User: The target is a cell division inhibitor from Cellvibrionaceae, and the binder is a minibinder.

Target sequence: MSTAFQLNYSPAHSAATVAVPPITAPKPQKASSDITELVLTKHSPDAKQLLLPMLAHLSQDSERWITWICDHKVDRNKLADYGVDTDKIRIIYSNQPEDTHWILWEALNAGTSHTVIAAPGDLNDEAMRHFENAAQLGNSRGLFIRYR

Starting binder: MSRREIERQIRRILEPVEEELEEYGVSVEEFYDFLAAIFKVRDPLFGDGPTEIELRFRNEDENGDYRTITIIFEIDASGNIIRIEIRPRRRRR

The two are predicted to dock like this:
């Protein structure tokens, strides 16, 4: 049942000035970002040791792609040895930062990936919001790997 | 380990920080995949001693301002989570 449509018929022909939320609907809840950052130090294990179990987990539960944007070649047999369903993993190679940012945005925005994994480097707030908006539009999640 | 068993273990691990998580509006689902992956690690990840893994989340507060919430896990060589810390830490009044 939706009562919101009555609010669009105000006598002033401009519902925007008196738009009232539905009676039972509160103001919008806090929005959680669709992007999670995994922060590693140079003393942490190789990111692959954390990513391989995560890829195995995500690939078993996903109806859409798990997209991994990386700067090195990935051996799909090695993924399969860890239990990754490699038919669900899309690997996109990119070793140029500007290309990586563009590819990352497209992967988040396109709606074809459940999760997009990348290491885009340090991002200012404007760039982060740009990727957050793309993930929201594509109904996807980002896992950004950061080194410090 | 089944999904239900994994969820039970995650809630036990998070119990000491559950109030802080609720205050910041961070649900288990926001990092469930990461935690479930840690439970599947069989080999030593970190050499001889514990290491820290940091997850950062952003969410929007009541004023529309974004904030970063950091969760730090200390994980021993066997893959056990031995400490959880959330930042920013709550201030005492």
């Amino acid at each position: 049942m939706s009562t919101a449509f009555q609010l669009n018929y105000s006598p002033a022909h401009s519902a925007a000035t008196v738009a009232v939320p539905p009676i039972t609907a509160p103001k919008p809840q806090k929005a959680s970002s669709d992007i999670t950052e995994l922060v590693l130090t140079k003393h942490s294990p190789d990111a692959k040791q954390l990513l391989l179990p995560m890829l195995a987990h995500l690939s078993q539960d996903s109806e859409r792609w798990i997209t991994w944007i990386c700067d090195h070649k990935v051996d799909r047999n090695k993924l399969a040895d860890y239990g990754v369903d490699t038919d669900k993993i899309r690997i996109i190679y990119s070793n140029q930062p500007e290309d990586t940012h563009w590819i990352l945005w497209e992967a988040l925005n396109a709606g074809t990936s459940h999760t997009v994994i990348a290491a885009p480097g340090d991002l200012n707030d404007e760039a982060m919001r740009h990727f957050e908006n793309a993930a929201q539009l594509g109904n996807s999640r980002g896992l950004f790997i950061r080194y410090r | 380990m089944s999904r239900r068993e994994i969820e039970r273990q995650i809630r036990r691990i998070l119990e000491p920080v559950e109030e802080e998580l609720e205050e910041y509006g961070v649900s288990v689902e926001e990092f469930y995949d990461f935690l479930a992956a840690i439970f599947k690690v069989r080999d030593p990840l970190f050499g001889d001693g514990p290491t820290e893994i940091e997850l950062r989340f952003r969410n929007e507060d009541e004023n529309g301002d974004y904030r970063t919430i950091t969760i730090i896990f200390e994980i021993d060589a066997s893959g056990n989570i031995i400490r959880i810390e959330i930042r920013p830490r709550r201030r005492r009044r």

All structures and all effects of sequence changes here are computed predictions, not measurements.

The first trial makes A37S/R42Y in the binder. What is the verdict?

Model: Strongly detrimental, by prediction. In the starting design, A37 on the binder's second helix rests against target P53 and M54, while R42 has no lasting contact. The variant cannot be placed reliably on the target. A serine hydroxyl may suit that greasy patch poorly, but this trial cannot separate the two mutations.

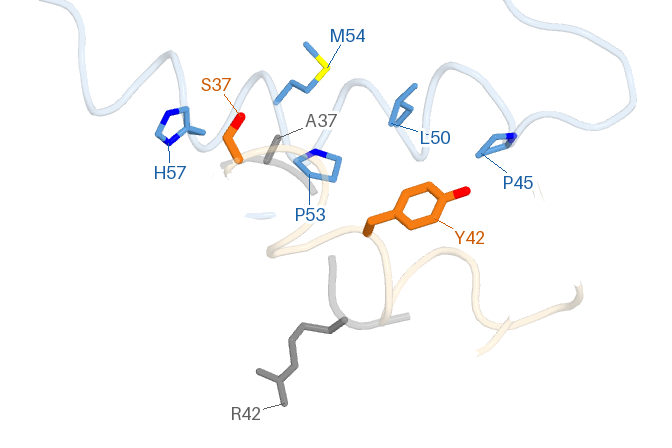
A37S/R42Y near target P45, L50, P53, M54 and H57, with old side chains gray, new ones orange and target residues blue. Each close-up shows one of several predicted models, with close polar atoms joined by dashes; some don't hold up in repeat predictions, and the text doesn't count them.

User: Would swapping the starting design for A36S/D61N improve our hit?

Model: No, a predicted setback. Helix residue A36 lies against target H57, whereas serine only grazes it. Position 61 makes no steady contact either way. The weaker packing is a plausible cause, and serine also favors helices less than alanine does.

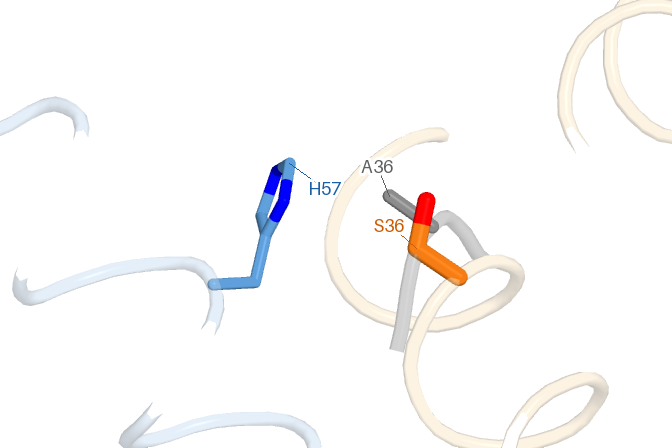
A36S beside target H57.

User: Is G47Q/T51S likely to gain or lose affinity?

Model: Likely neither; predicted affinity holds. Loop position 47 stays off the target. On the binder's first strand, T51 skims target S44 and P45, and serine settles against P45. Binder E52 gains a backbone hydrogen bond with target H43, while binder R58 loses its packing on target E132. These changes may offset each other, and the starting design stays.

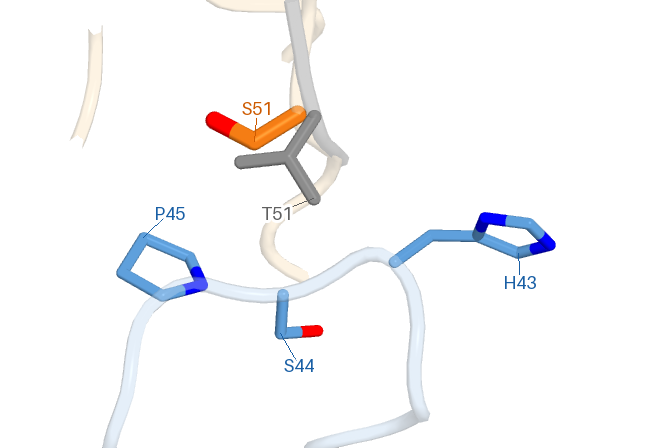
T51S with target H43, S44 and P45.

User: What is the verdict on I53Q/E62Q?

Model: Predicted to be very detrimental. I53, on the first strand, packs against target L50, while loop residue E62 has no stable partner. The variant finds no dependable binding position. Putting a polar amide where two hydrocarbon side chains meet is the likelier problem, though it is not tested alone.

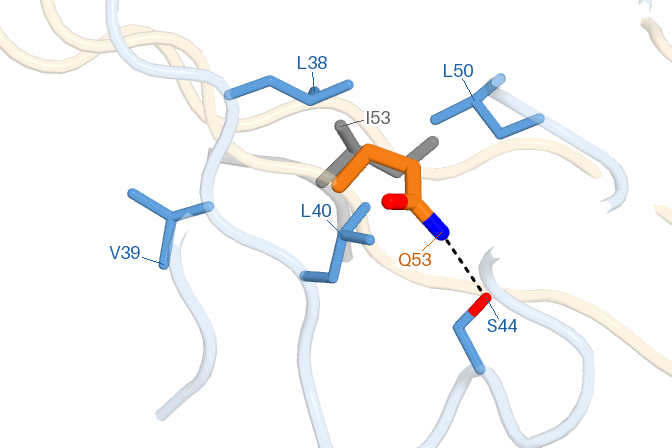
I53Q among target L38, V39, L40, S44 and L50.

User: Would R42Y/L45H/Y66F improve on the starting design?

Model: No, a large predicted setback. Helix residue L45 leans on target Q49, which histidine hardly reaches. Position 66, on the second strand, moves from target E132 to R129, and Y42 finds no steady contact. Binder D33 also loses its hold on target H57. The helix seems less well seated, but no single mutation can be blamed.

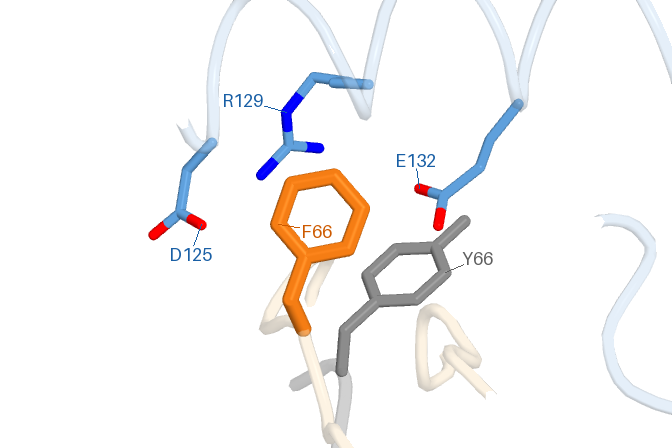
Y66F near target D125, R129 and E132.

User: Should R58K/Y66L gain or lose affinity?

Model: It is predicted to lose affinity. R58, on the first strand, forms salt bridges with target D125 and E132 and a backbone hydrogen bond with target S33. Lysine keeps only the D125 bridge and packing against target M128. Position 66 also leaves E132, with leucine resting on D125. The smaller side chains appear to give up contacts without adequate replacements.

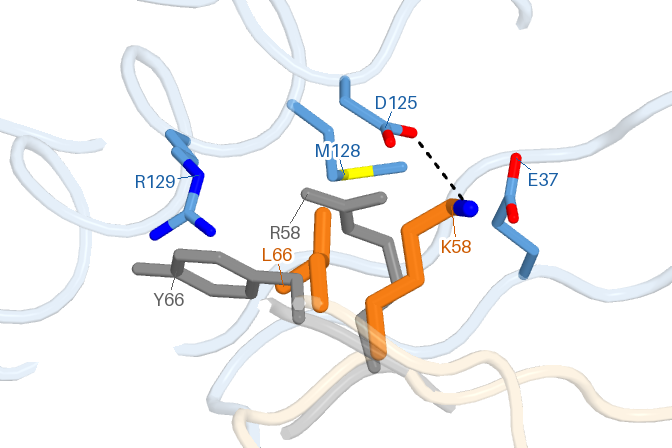
R58K/Y66L with target E37, D125, M128 and R129, the old binder overlaid on the new pose.

User: And the verdict on F34L/R56K?

Model: Strongly detrimental in the prediction. Helix residue F34 spans target L38 and M54, but leucine reaches only M54. K56 behaves like the arginine, pairing its backbone with target E37, touching V39 and sitting near the positive R146 and R148. Binder R58 also loses target E132. Reduced hydrophobic coverage at 34 is a reasonable suspect.

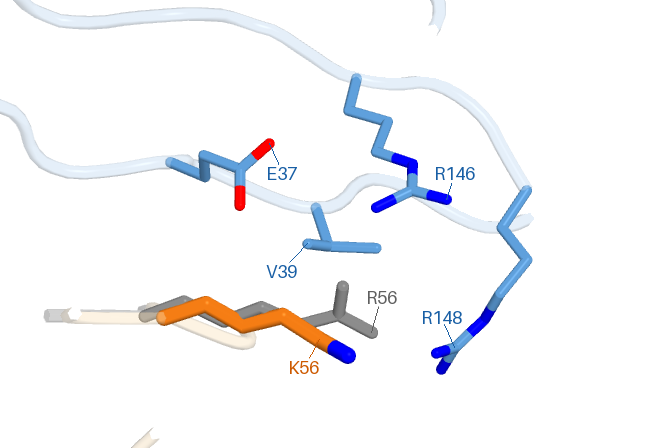
R56K with target E37, V39, R146 and R148.

User: Would switching to E30Y/E60D help?

Model: No, the model predicts a major setback. E30, on the second helix, hydrogen-bonds to target S32, and strand residue E60 brushes target K30 and A31. The variant has no trustworthy pose. A bulky ring may fit badly at that polar contact, but the shortened acid at 60 could also matter.

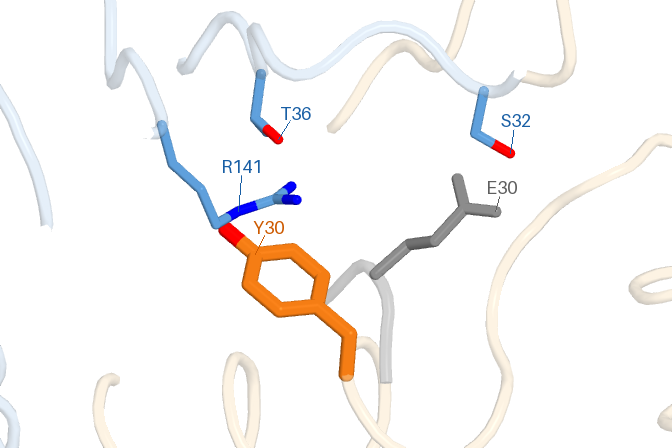
E30Y near target S32, T36 and R141, the variant overlaid on the earlier design's pose.

User: Is Q9N/E54T/R58H likely to gain or lose affinity?

Model: Likely to lose it, by prediction. On the first strand, T54 keeps the backbone pairing with target V39 but cannot form glutamate's salt bridge to target R148. H58 gives up the bridges to target D125 and E132 for hydrogen bonds with I35 and E37. The pose shifts, and binder R56 gains a bridge to E37. Position 9 stays out of contact. The lost charge pairs may outweigh the gains.

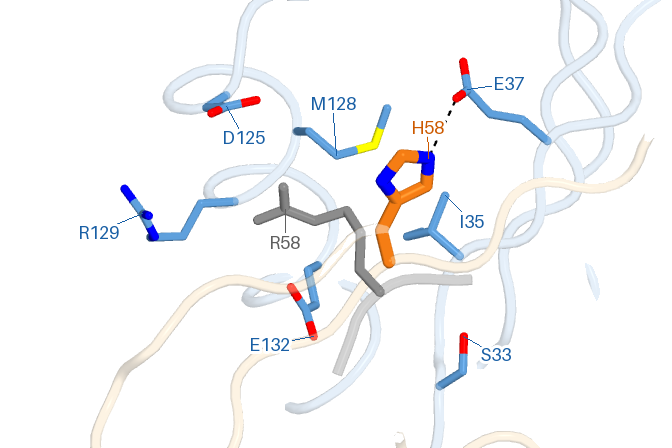
R58H among target S33, I35, E37, D125, M128, R129 and E132.

User: What about V41A/G49E/R58H?

Model: Predicted to be beneficial, so it becomes the best design so far. H58 again drops arginine's salt bridges, hydrogen-bonding to target E37 and S33 and packing on M128. Histidine also removes a full positive charge near target R129. On the helix, A41 only grazes target P53, which valine pressed against, and loop residue E49 makes no steady contact. Binder E30 gains contact with target S33, and binder Y66 with target D125. Credit cannot be assigned, but those salt bridges seem dispensable in this combination.

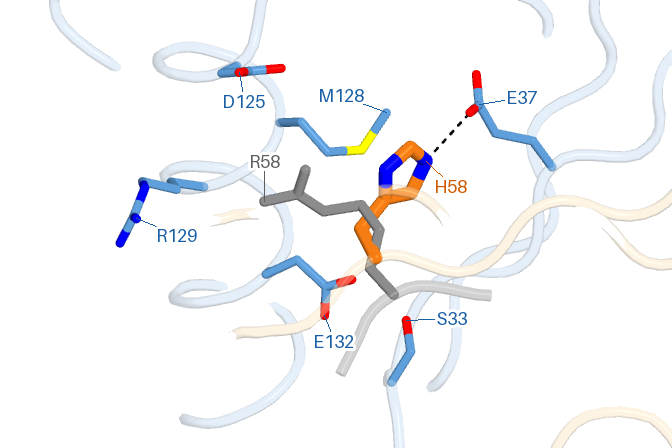
R58H with target S33, E37, D125, M128, R129 and E132.

User: Would adding R42Y/P44E improve on the best design so far?

Model: Yes, a predicted improvement, and both carry forward. Neither helix position had a steady contact, but Y42 now packs against target P45 and L50, and E44 lightly touches target P53 and Y82. The pose shifts, with R3 and E7 of the binder's first helix taking over target H57 from binder D33. R42Y appeared in two losing trials, so its value may depend on its neighbors. Removing a helix proline, or the earlier V41A, might let the ring reach this nonpolar patch.

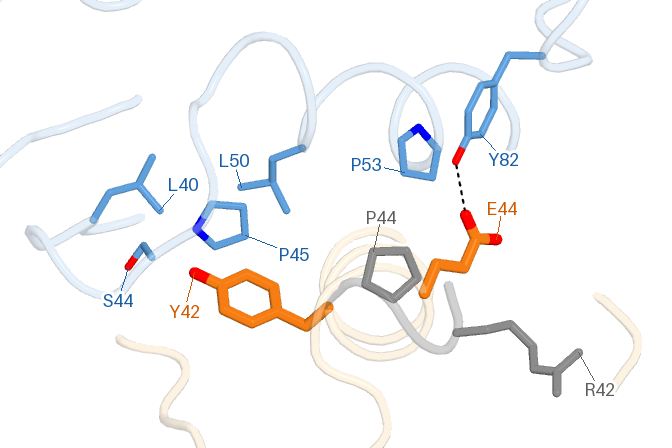
R42Y/P44E near target P45, L50, P53 and Y82, the old binder overlaid on the new pose.

User: Does A37S/E54T stand to gain or lose affinity?

Model: It is expected to lose a great deal. Serine keeps A37's current neighbors, target M54, H57 and L58, but brings a hydroxyl into largely nonpolar surroundings. T54 again loses the bridge to target R148. Binder D33 loses its bridge to target R141, although binder R56 gains one to target E37. Each mutation has now featured in two losses, neither in isolation.

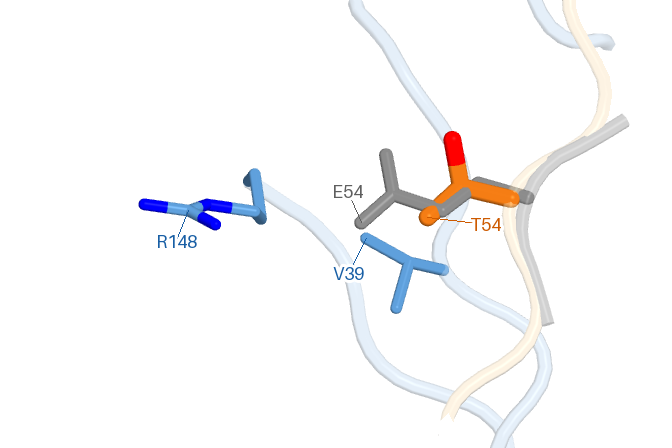
E54T with target V39 and R148.

User: What is the verdict on A37P/N59D/E60D?

Model: Severely detrimental, by prediction. Proline at 37 trades target M54 and L58 for P53, and probably distorts the helix because it lacks a backbone NH. On the strand, D59 loses asparagine's hydrogen bond to target A31. D60 keeps the bridge to target R129 but sits near the negative E132. The pose shifts and the first helix releases target H57, which new strand contacts apparently cannot offset.

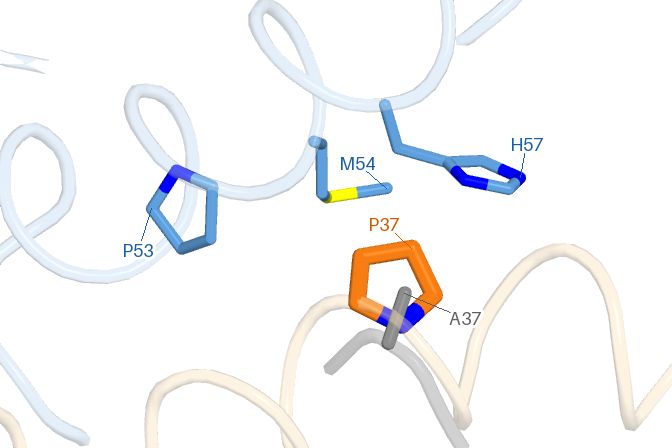
A37P with target P53, M54 and H57, the old binder overlaid on the new pose.

User: Would F34V/F46Y/N59Y be a step up from the best design so far?

Model: No, a predicted step down. In the current pose, F34 nestles among target T36, L58, T115, R141, G142 and L143, and valine reaches only T36 and L143. At the end of the helix, Y46 keeps target P45 but loses S44. Y59 loses target A31, and binder E7 lets go of target H57. As with F34L, the result suggests that this site favors a large ring.

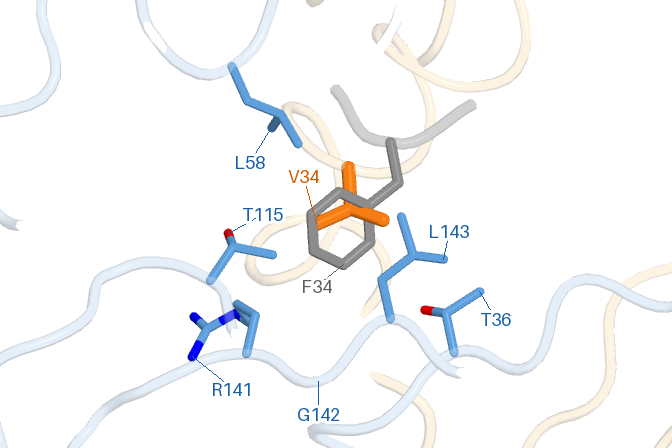
F34V among target T36, L58, T115, R141, G142 and L143.

User: Is T51S/Y66F likely to gain or lose affinity?

Model: It is predicted to gain, and becomes the best design so far. F66 keeps tyrosine's packing on target D125, M128 and R129 without the hydrogen bond to R129's backbone, so the ring seems to matter more than the hydroxyl. Position 51 has no steady contact before or after. Binder R3 and D33 gain packing on target L58, and binder N59 hydrogen-bonds to target S33. The mutated residues' own contacts do not explain the gain.

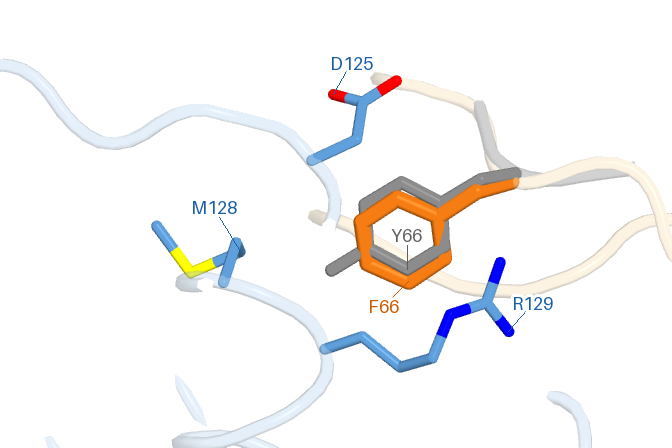
Y66F with target D125, M128 and R129, the old binder overlaid on the new pose.

User: And the verdict on F73L/N80R?

Model: Highly detrimental in the prediction. Neither position 73 on the second strand nor 80 in a loop has a steady target contact, before or after, yet the binder adopts a different pose. Contacts offer no explanation, though the mutations might disturb the binder's own fold.

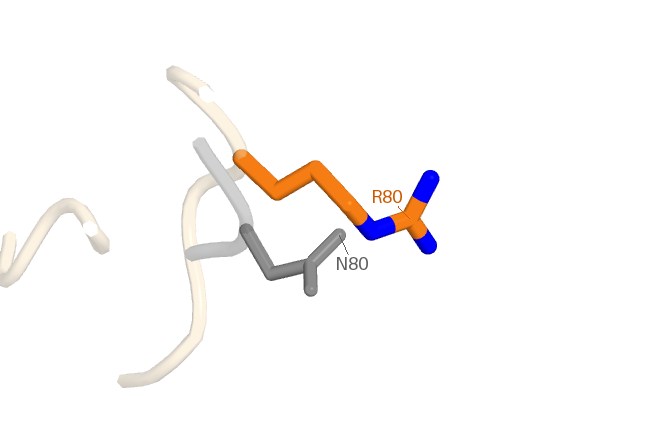
N80R, with no target residue close enough to draw and the old binder overlaid on the new pose.

User: Which design is best overall?

Model: The one carrying V41A/R42Y/P44E/G49E/T51S/R58H/Y66F. It is predicted to be far better than the start, with a confidently modelled interface.

Final binder: MSRREIERQIRRILEPVEEELEEYGVSVEEFYDFLAAIFKAYDELFGDEPSEIELRFHNEDENGDFRTITIIFEIDASGNIIRIEIRPRRRRR

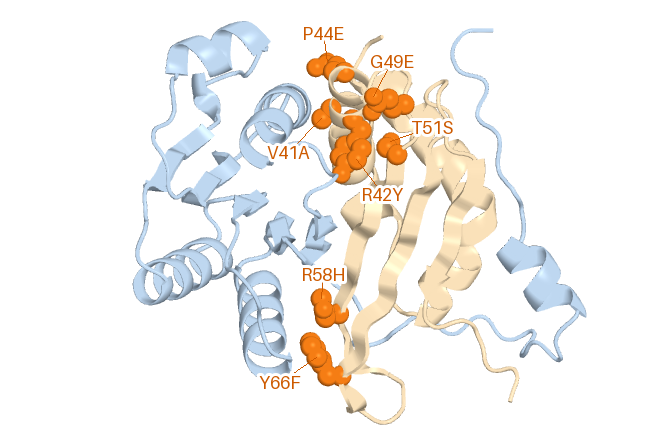
The final complex, with the target pale blue, the binder pale orange and side chains that differ from the start as orange spheres.

User: What does this target want from a binder?

Model: The predictions favor a helix with a nonpolar face beside a strand that pairs with the target's own, although every mutation was tested alongside others.

On the helix, they favor a large aromatic at 34, near target T36 and L143, and alanine at 37, against target M54, H57 and L58. Binder I38, A41, Y42, L45 and F46 extend that face across target M54, P53, L50 and P45. Binder R3 and E7 hold target H57, and binder D33 pairs with target R141.

On the strand, binder E54 and R56 make backbone hydrogen bonds with target V39 and E37, supported by hydrophobic binder L55 and F57. Glutamates at 54 and 60 complement target R148 and R129. Histidine at 58 and phenylalanine at 66 cover target M128.

The predictions disfavor combinations that shrink F34, put serine or proline at 37, place polar residues at 45 or 53, remove the charge at 54 or shorten E60. They also suggest caution with residues away from the interface, since changing those can alter the whole pose.